The binder covers a surface of strands and loops on a bacterial MmcQ/YjbR family DNA-binding protein, where methionines and aromatic side chains lie among charged and polar ones. It is a helical minibinder of 72 residues. All structures and outcomes described here are computed predictions, not measurements.

Target sequence: MNFKTFKTYCLSKPGVTEAYPMKGEVVWMKVSGKMFAMTNVKPLKMDGEMVSPYHFINLKCDPERALALRKKHSAIKPGWHQNKTHWNTLLMGKSTPDALVKELTDHSYNLVVASLPKKQREGLK

Starting binder: MLSDAELRAMSMEELDRLHDRIEKKLDRLRREIEALKGKSGRERARKKAEYKRLNRYKLIVIMVAINKEFAR

Predicted starting complex, target first:
Amino acid sequence: MNFKTFKTYCLSKPGVTEAYPMKGEVVWMKVSGKMFAMTNVKPLKMDGEMVSPYHFINLKCDPERALALRKKHSAIKPGWHQNKTHWNTLLMGKSTPDALVKELTDHSYNLVVASLPKKQREGLK
Amino acid sequence: MLSDAELRAMSMEELDRLHDRIEKKLDRLRREIEALKGKSGRERARKKAEYKRLNRYKLIVIMVAINKEFAR
């Protein structure tokens, strides 16, 4: 899955907006003002090497599920400089199935929606 | 360079301004490194090392900002 496809998938969900902080180096996907997904807009480099030659995606996940997913999929890593219990980093590339990316994005979106006040949740349709 | 704790204490606006300042320094270093091509190998290598350290710091600033936004 590429950046454009991922962005379109996120924006197709009810109530999703985008923001481009840090001079547009990243994009934040939000629902009702709360972020559920983040990805790099352009490849990130460190020490002359690509830190992410793919787009990496940070997503919310239940702690038990996050641990199980990291054991099952080498493409799922604990978040760098993040709360490792509640966040996964997923490498979006050739070896990462589109269905897995969509499933984990849905999970993150649903977790954030579930955390919203009832009035806001019901207003999303 | 600020510590992780000091960065986490900054507002999103302060982190955005810090990121902008770092990018400006990285742009200057890029130009200086290019200007030294074919001249001083030792000085060029020293500036490349400085660039790498500063670029890593920029990435940490970005990740701290992500964490701060996710916690809201």

Each mutant is made by editing the reference, the best binder so far, and a higher rank means better predicted binding.

## Mutant 1: Met12Leu

What happens when leucine replaces methionine in helix 2? Met12Leu ranks about level with the reference, which remains the starting design. Methionine rests against the target's Trp28, while leucine only grazes it, so close packing here seems to matter little.

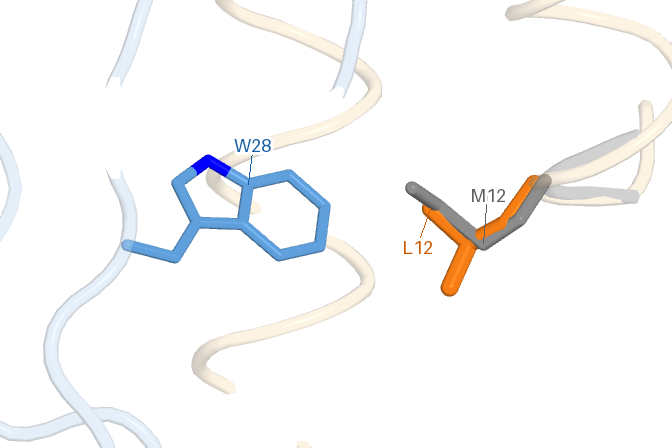
Met12Leu beside target Trp28, with the old side chain gray, the new one orange and the target residue blue. Only one of the repeated predictions is pictured each time, with dashes for its possible hydrogen bonds; the discussion ignores those that don't recur across predictions.

## Mutant 2: Glu69Lys and Phe70Leu

How does the end of helix 3 respond to a reversed charge and a smaller side chain? Glu69Lys with Phe70Leu ranks lower. In the reference, Glu69 forms a salt bridge with target Lys30, and Phe70 lies against target Met35 and Trp87. The mutant cannot be placed reliably, so its contacts are unknown. Charge repulsion, loss of the ring or both could be responsible.

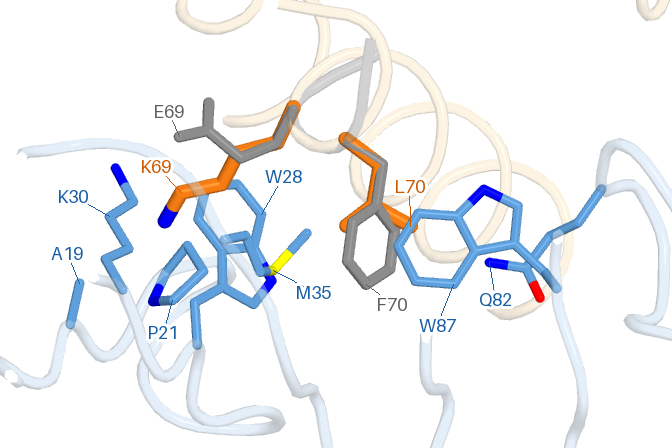
Glu69Lys and Phe70Leu laid onto the reference pose, near target Trp28, Lys30, Met35 and Trp87.

## Mutant 3: Glu69Phe

What about a ring at binder position 69? The Glu69Phe mutant ranks lower. Glutamate touches the target's Trp28 and Met35 while pairing with its Lys30. Phenylalanine could offer packing but no charge, which may explain the drop, although the mutant's position on the target is uncertain.

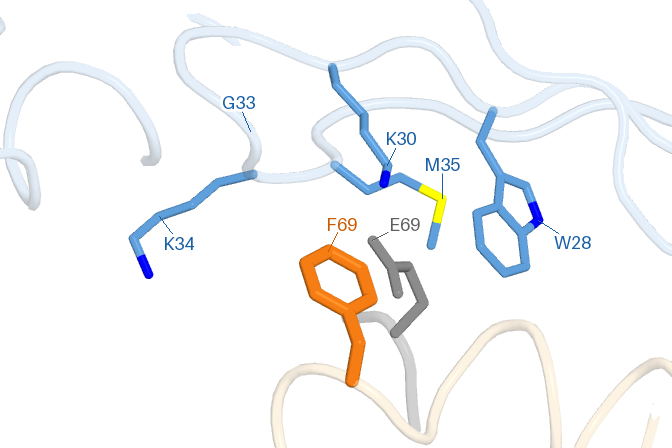
Glu69Phe laid onto the reference pose, near target Trp28, Lys30 and Met35.

## Mutant 4: Ile66Leu

Does side-chain branching matter at position 66 in helix 3? Ile66Leu leaves the rank essentially unchanged and is not kept. Isoleucine meets target Met38, and leucine also reaches target Met35, Asn58 and Gln82. Meanwhile, binder Asn67 loses its hydrogen bond to the backbone of target His81. Wider contact does not by itself improve the prediction.

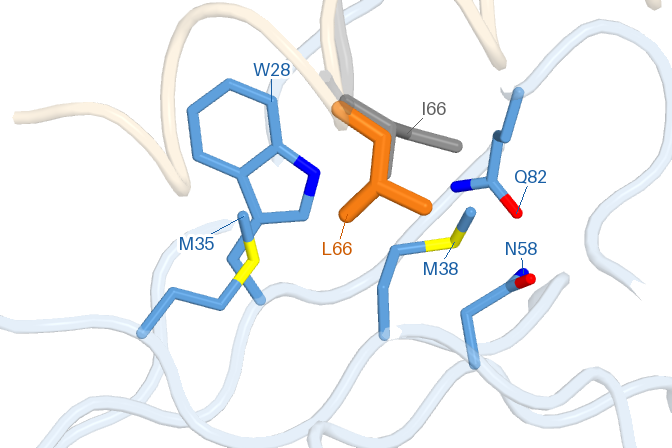
Ile66Leu among target Trp28, Met35, Met38, Asn58 and Gln82.

## Mutant 5: Arg72Leu

What follows from making the binder's last residue hydrophobic? With Arg72Leu, the design ranks lower. Arg72 hydrogen-bonds through its backbone to target Lys34, and the mutant has no dependable placement. Leucine has the same backbone groups, so this contact does not explain the drop.

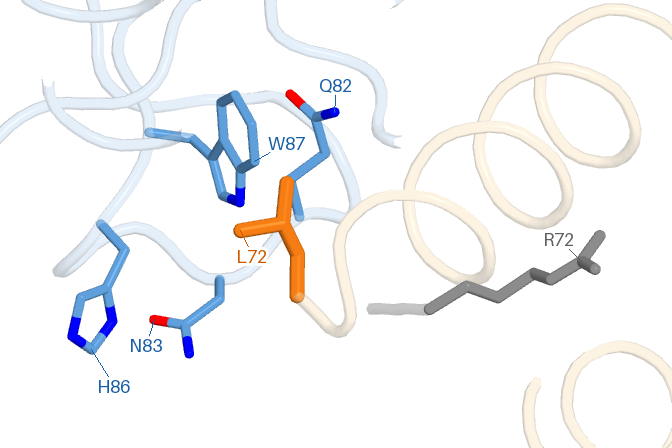
Arg72Leu laid onto the reference pose, with target Gln82, Asn83, His86 and Trp87.

## Mutant 6: Leu59Trp and Ile66Phe

How do two aromatic replacements in helix 3 fare? Leu59Trp with Ile66Phe ranks far higher and becomes the reference. Leu59 touched the target's loop residues Leu44 and Trp80. Tryptophan keeps the latter contact and extends to target Val26, Asn40, Pro53 and Phe56. Phe66 retains target Met38 and adds its Met35, Gln82 and Trp87.

Elsewhere, binder Ile33 and Lys48 now meet target Met46, and binder Arg44 pairs with target Asp47. The broad rings probably fill this largely hydrophobic surface better, though neither edit can be credited alone.

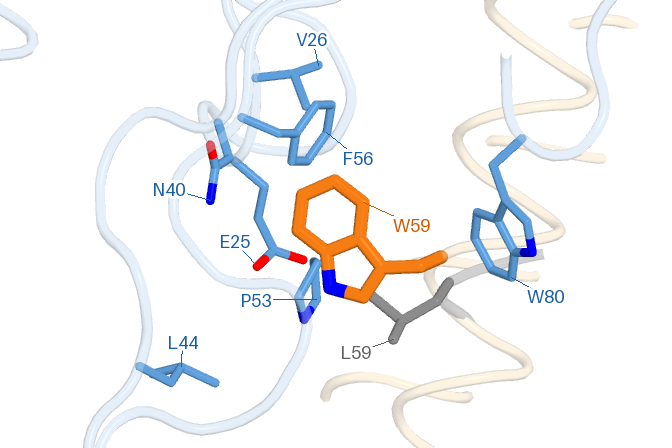
Leu59Trp with target Val26, Asn40, Leu44, Pro53, Phe56 and Trp80.

## Mutant 7: Phe66Gln and Arg72Trp

What if binder position 66 turns polar and the tail aromatic? Together, Phe66Gln and Arg72Trp rank lower. Glutamine keeps much of the ring's packing, adds target Trp28 and hydrogen-bonds to target Gln82, but loses target Trp87. Trp72 leans on target Lys60, and the backbone bond to target Lys34 disappears. Either edit could carry the cost.

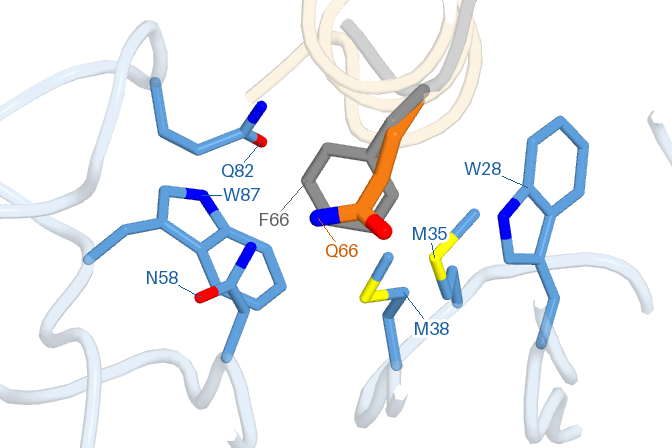
Phe66Gln with target Trp28, Met35, Met38, Gln82 and Trp87.

## Mutant 8: Glu69Thr

How does a short, neutral side chain do at binder position 69? Glu69Thr ranks far lower. Threonine still touches target Trp28 but gives up the packing against target Met35 and the salt bridge to target Lys30. Both the reach and the charge of glutamate appear useful.

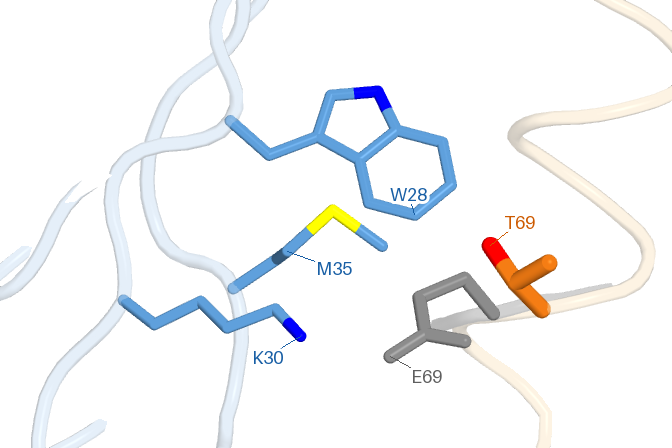
Glu69Thr beside target Trp28, Lys30 and Met35.

## Mutant 9: Ala65Tyr

What does added bulk do at position 65 of helix 3? The design ranks lower with Ala65Tyr. Alanine hardly reaches target Met22 and Trp28, whereas tyrosine presses against both. However, binder Met12 loses its packing with target Trp28, as does binder His19 with target Glu25. The ring may be crowding its neighbours.

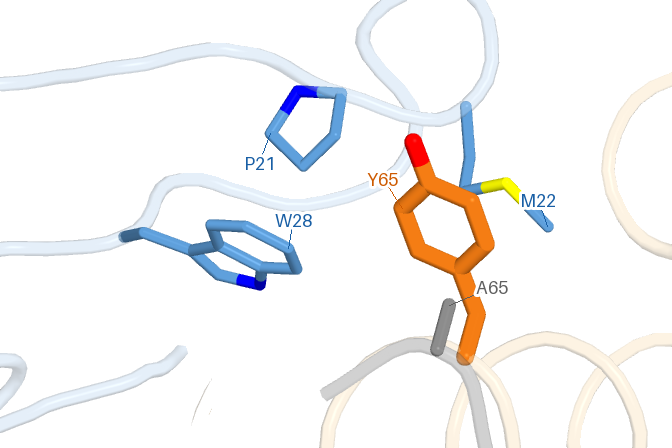
Ala65Tyr beside target Pro21, Met22 and Trp28.

## Mutant 10: Lys58Phe

What comes of exchanging a helix 3 lysine for a ring? Lys58Phe ranks much lower than the reference. Phenylalanine still lies against target Glu25 but cannot form lysine's salt bridge, and binder His19 also loses its hydrogen bond to that glutamate. Depriving the acid of polar partners is a likely cause.

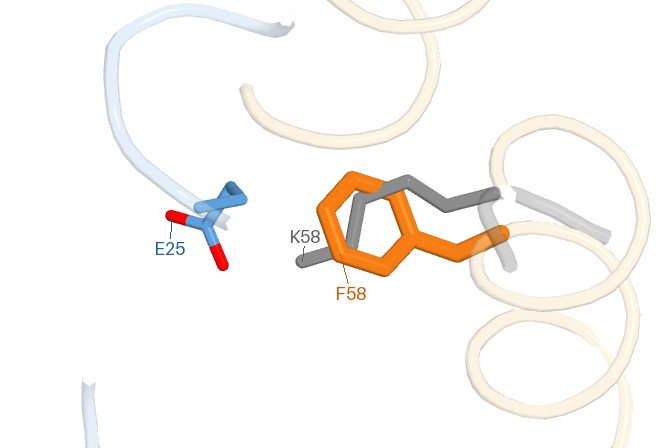
Lys58Phe next to target Glu25.

## Mutant 11: Lys58Ile

And a branched side chain at the same position? Lys58Ile ranks lower. The salt bridge is gone and isoleucine only brushes target Glu25, although binder Ile62 gains contact with target Met38. Both replacements remove the positive charge, which suggests that it matters here.

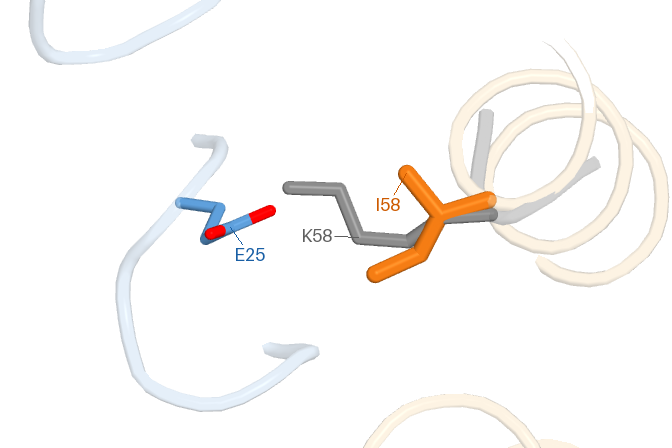
Lys58Ile next to target Glu25.

## Mutant 12: Glu69Arg

Where does a long, positive side chain at position 69 put the binder? Glu69Arg ranks far lower. Arginine keeps contact with target Trp28 but loses target Met35, and it sets a like charge near target Lys30 where the salt bridge was. Every replacement tried here removes the acid and ranks lower, pointing to that charge pair as important.

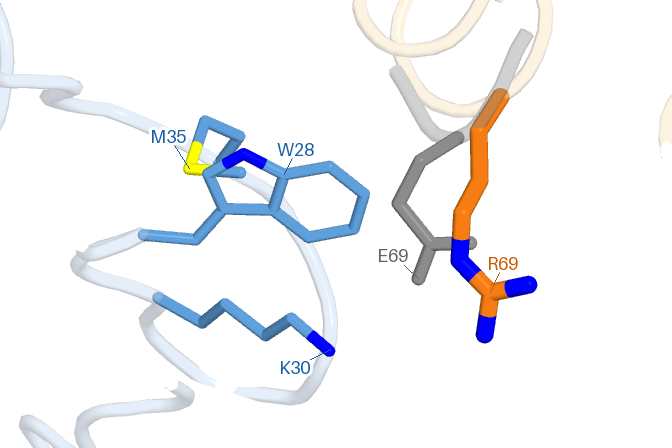
Glu69Arg beside target Trp28, Lys30 and Met35.

## Mutant 13: Ile33Tyr and Lys37Leu

What do changes in helix 2 and the following loop bring? Ile33Tyr with Lys37Leu ranks about the same, so the reference stays. Tyrosine keeps isoleucine's contact with target Met46 and adds target Asp47. Lys37 only skimmed that aspartate, and leucine finds no consistent partner. These edits may matter little, or their effects may cancel.

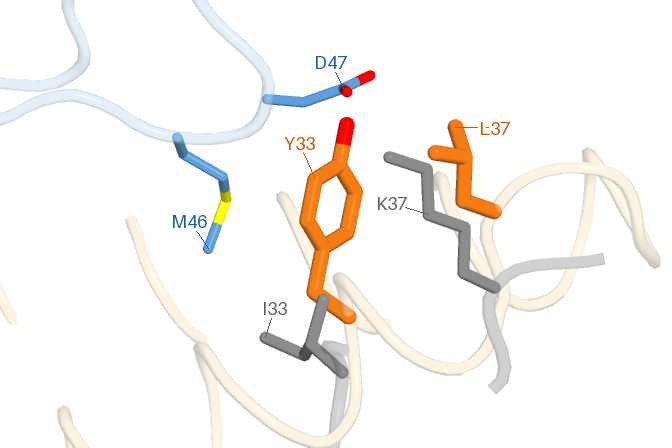
Ile33Tyr and Lys37Leu with target Met46 and Asp47.

## Mutant 14: Arg56Gln and Phe66Ile

What happens when helix 3 trades an arginine for glutamine and returns to isoleucine at 66? Arg56Gln with Phe66Ile ranks far lower. Arg56 rested on target Trp80, while glutamine makes no lasting contact. Ile66 keeps target Met38 and picks up its Val26 and Trp28, but loses its Met35, Gln82 and Trp87. This fits a preference for a ring at 66, though Arg56Gln may share the cost.

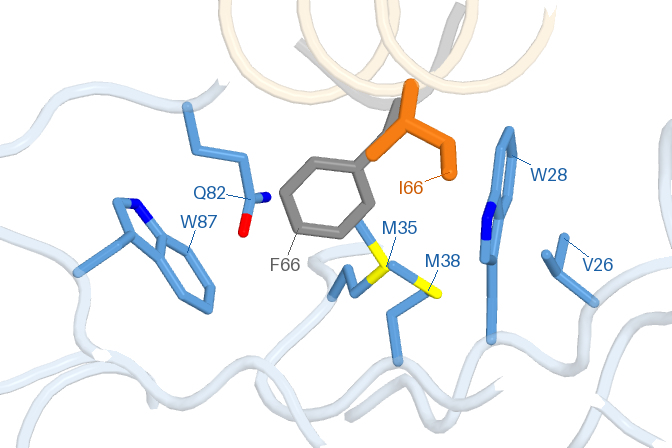
Phe66Ile among target Val26, Trp28, Met35, Met38, Gln82 and Trp87.

## Mutant 15: Arg30Glu

How does a charge reversal in helix 2 play out? Arg30Glu ranks higher and is carried forward. Arginine scarcely touched target Leu44 and Met46, whereas glutamate sits against Gly48 in the same target loop. Nearby contacts shift: binder Lys48, Lys52 and Trp59 gain packing with target Asp47, Met46 and Leu44 respectively, while binder Ile33 and Arg44 lose contacts there. An acid may suit this loop because it also carries target Lys45.

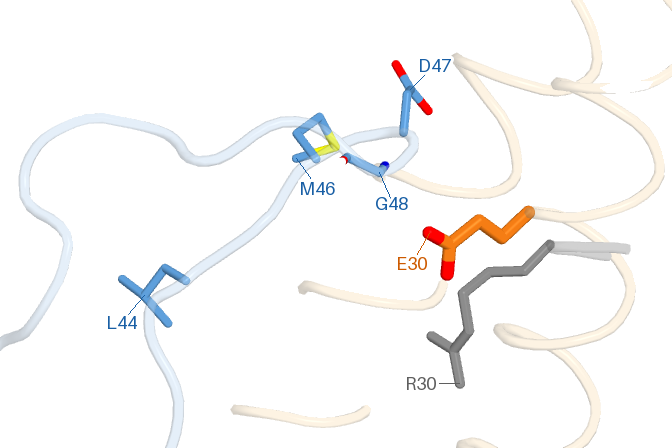
Arg30Glu with target Leu44, Met46, Asp47 and Gly48.

## Mutant 16: Phe70Asp

What does a small acid do in place of a ring near the end of helix 3? Phe70Asp ranks higher, giving a new reference. Like phenylalanine, aspartate touches target Met35 and Trp87. It gives up contact with target Lys60 and a backbone bond to target Lys34, but gains a hydrogen bond to that tryptophan. The indole NH is a good partner for a carboxylate, which may account for the gain.

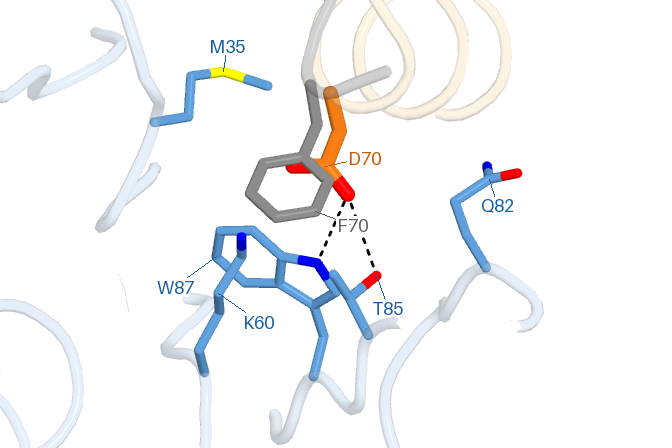
Phe70Asp with target Met35, Lys60 and Trp87.

## Mutant 17: Lys24Arg and Lys48Leu

What is the effect of replacing a lysine in each of helices 2 and 3? Lys24Arg with Lys48Leu roughly ties with the reference and is not kept. Neither side chain at binder position 24 consistently reaches the target. Lys48 lay against target Asp47, which leucine only grazes, so that contact appears dispensable.

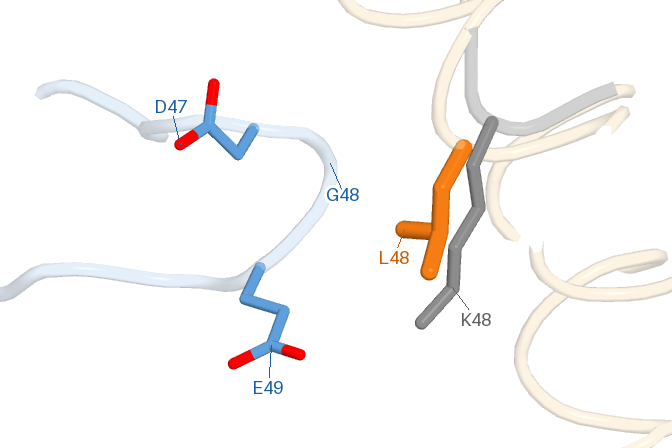
Lys48Leu near target Asp47, Gly48 and Glu49.

## Mutant 18: Glu23Val

Does removing an acid from helix 2 move the rank? Glu23Val ranks about the same, and the reference stands. Binder Glu23 sits near the like charge of target Glu25, while valine makes only slight contact. Relieving repulsion might be expected to help, and the contacts do not show why it does not.

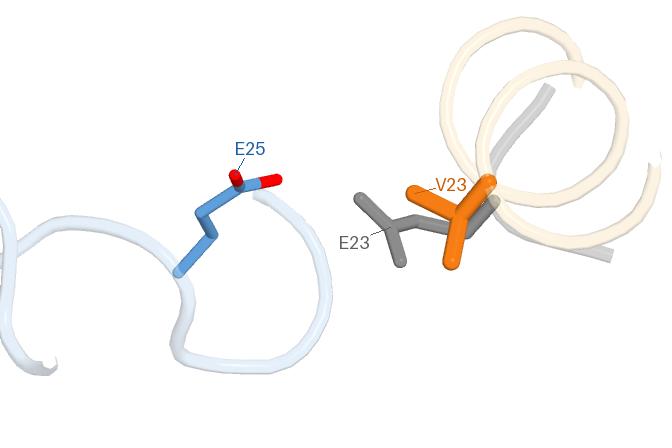
Glu23Val next to target Glu25.

## What this target wants from a binder

The best design overall is mutant 16, which carries Arg30Glu, Leu59Trp, Ile66Phe and Phe70Asp. It ranks far higher than the start, and its interface is predicted with confidence.

Final binder: MLSDAELRAMSMEELDRLHDRIEKKLDRLEREIEALKGKSGRERARKKAEYKRLNRYKWIVIMVAFNKEDAR

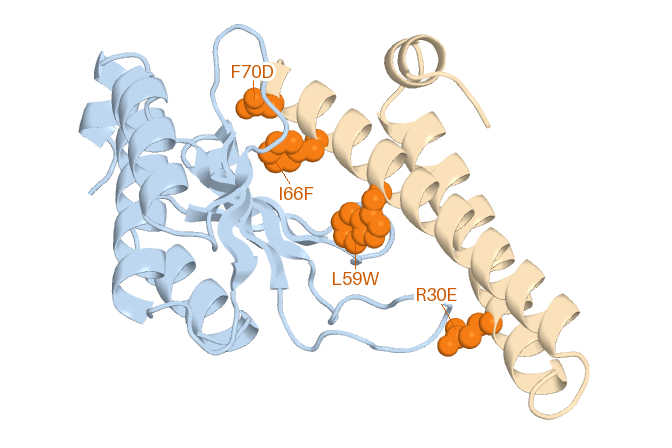
The final complex, with the target pale blue, the binder pale orange and side chains that differ from the start as orange spheres.

The predictions favor a hydrophobic face on helix 3, with large rings at binder positions 59 and 66, whose gain was seen as a pair. Trp59 covers target Val26, Leu44 and Phe56, and Phe66 covers target Trp28, Met35, Met38 and Trp87. Binder Ile62 and Met63 pack between them, though neither was varied.

Around this core, the predictions favor matched polar partners: Lys58 for target Glu25, Glu69 for target Lys30, and Asp70 for target Trp87. They also favor Glu30 on helix 2, which forms a salt bridge with target Lys45 in the final model. The edits tried at binder positions 12, 23, 24, 33, 37 and 48 make little difference.

For predicted binding, avoid removing the charges at binder positions 58 and 69, or placing a bulky ring at 65. Keeping Arg72 is favored too, although its contacts do not say why, and so is keeping Phe66, though its losses were tested only alongside other edits.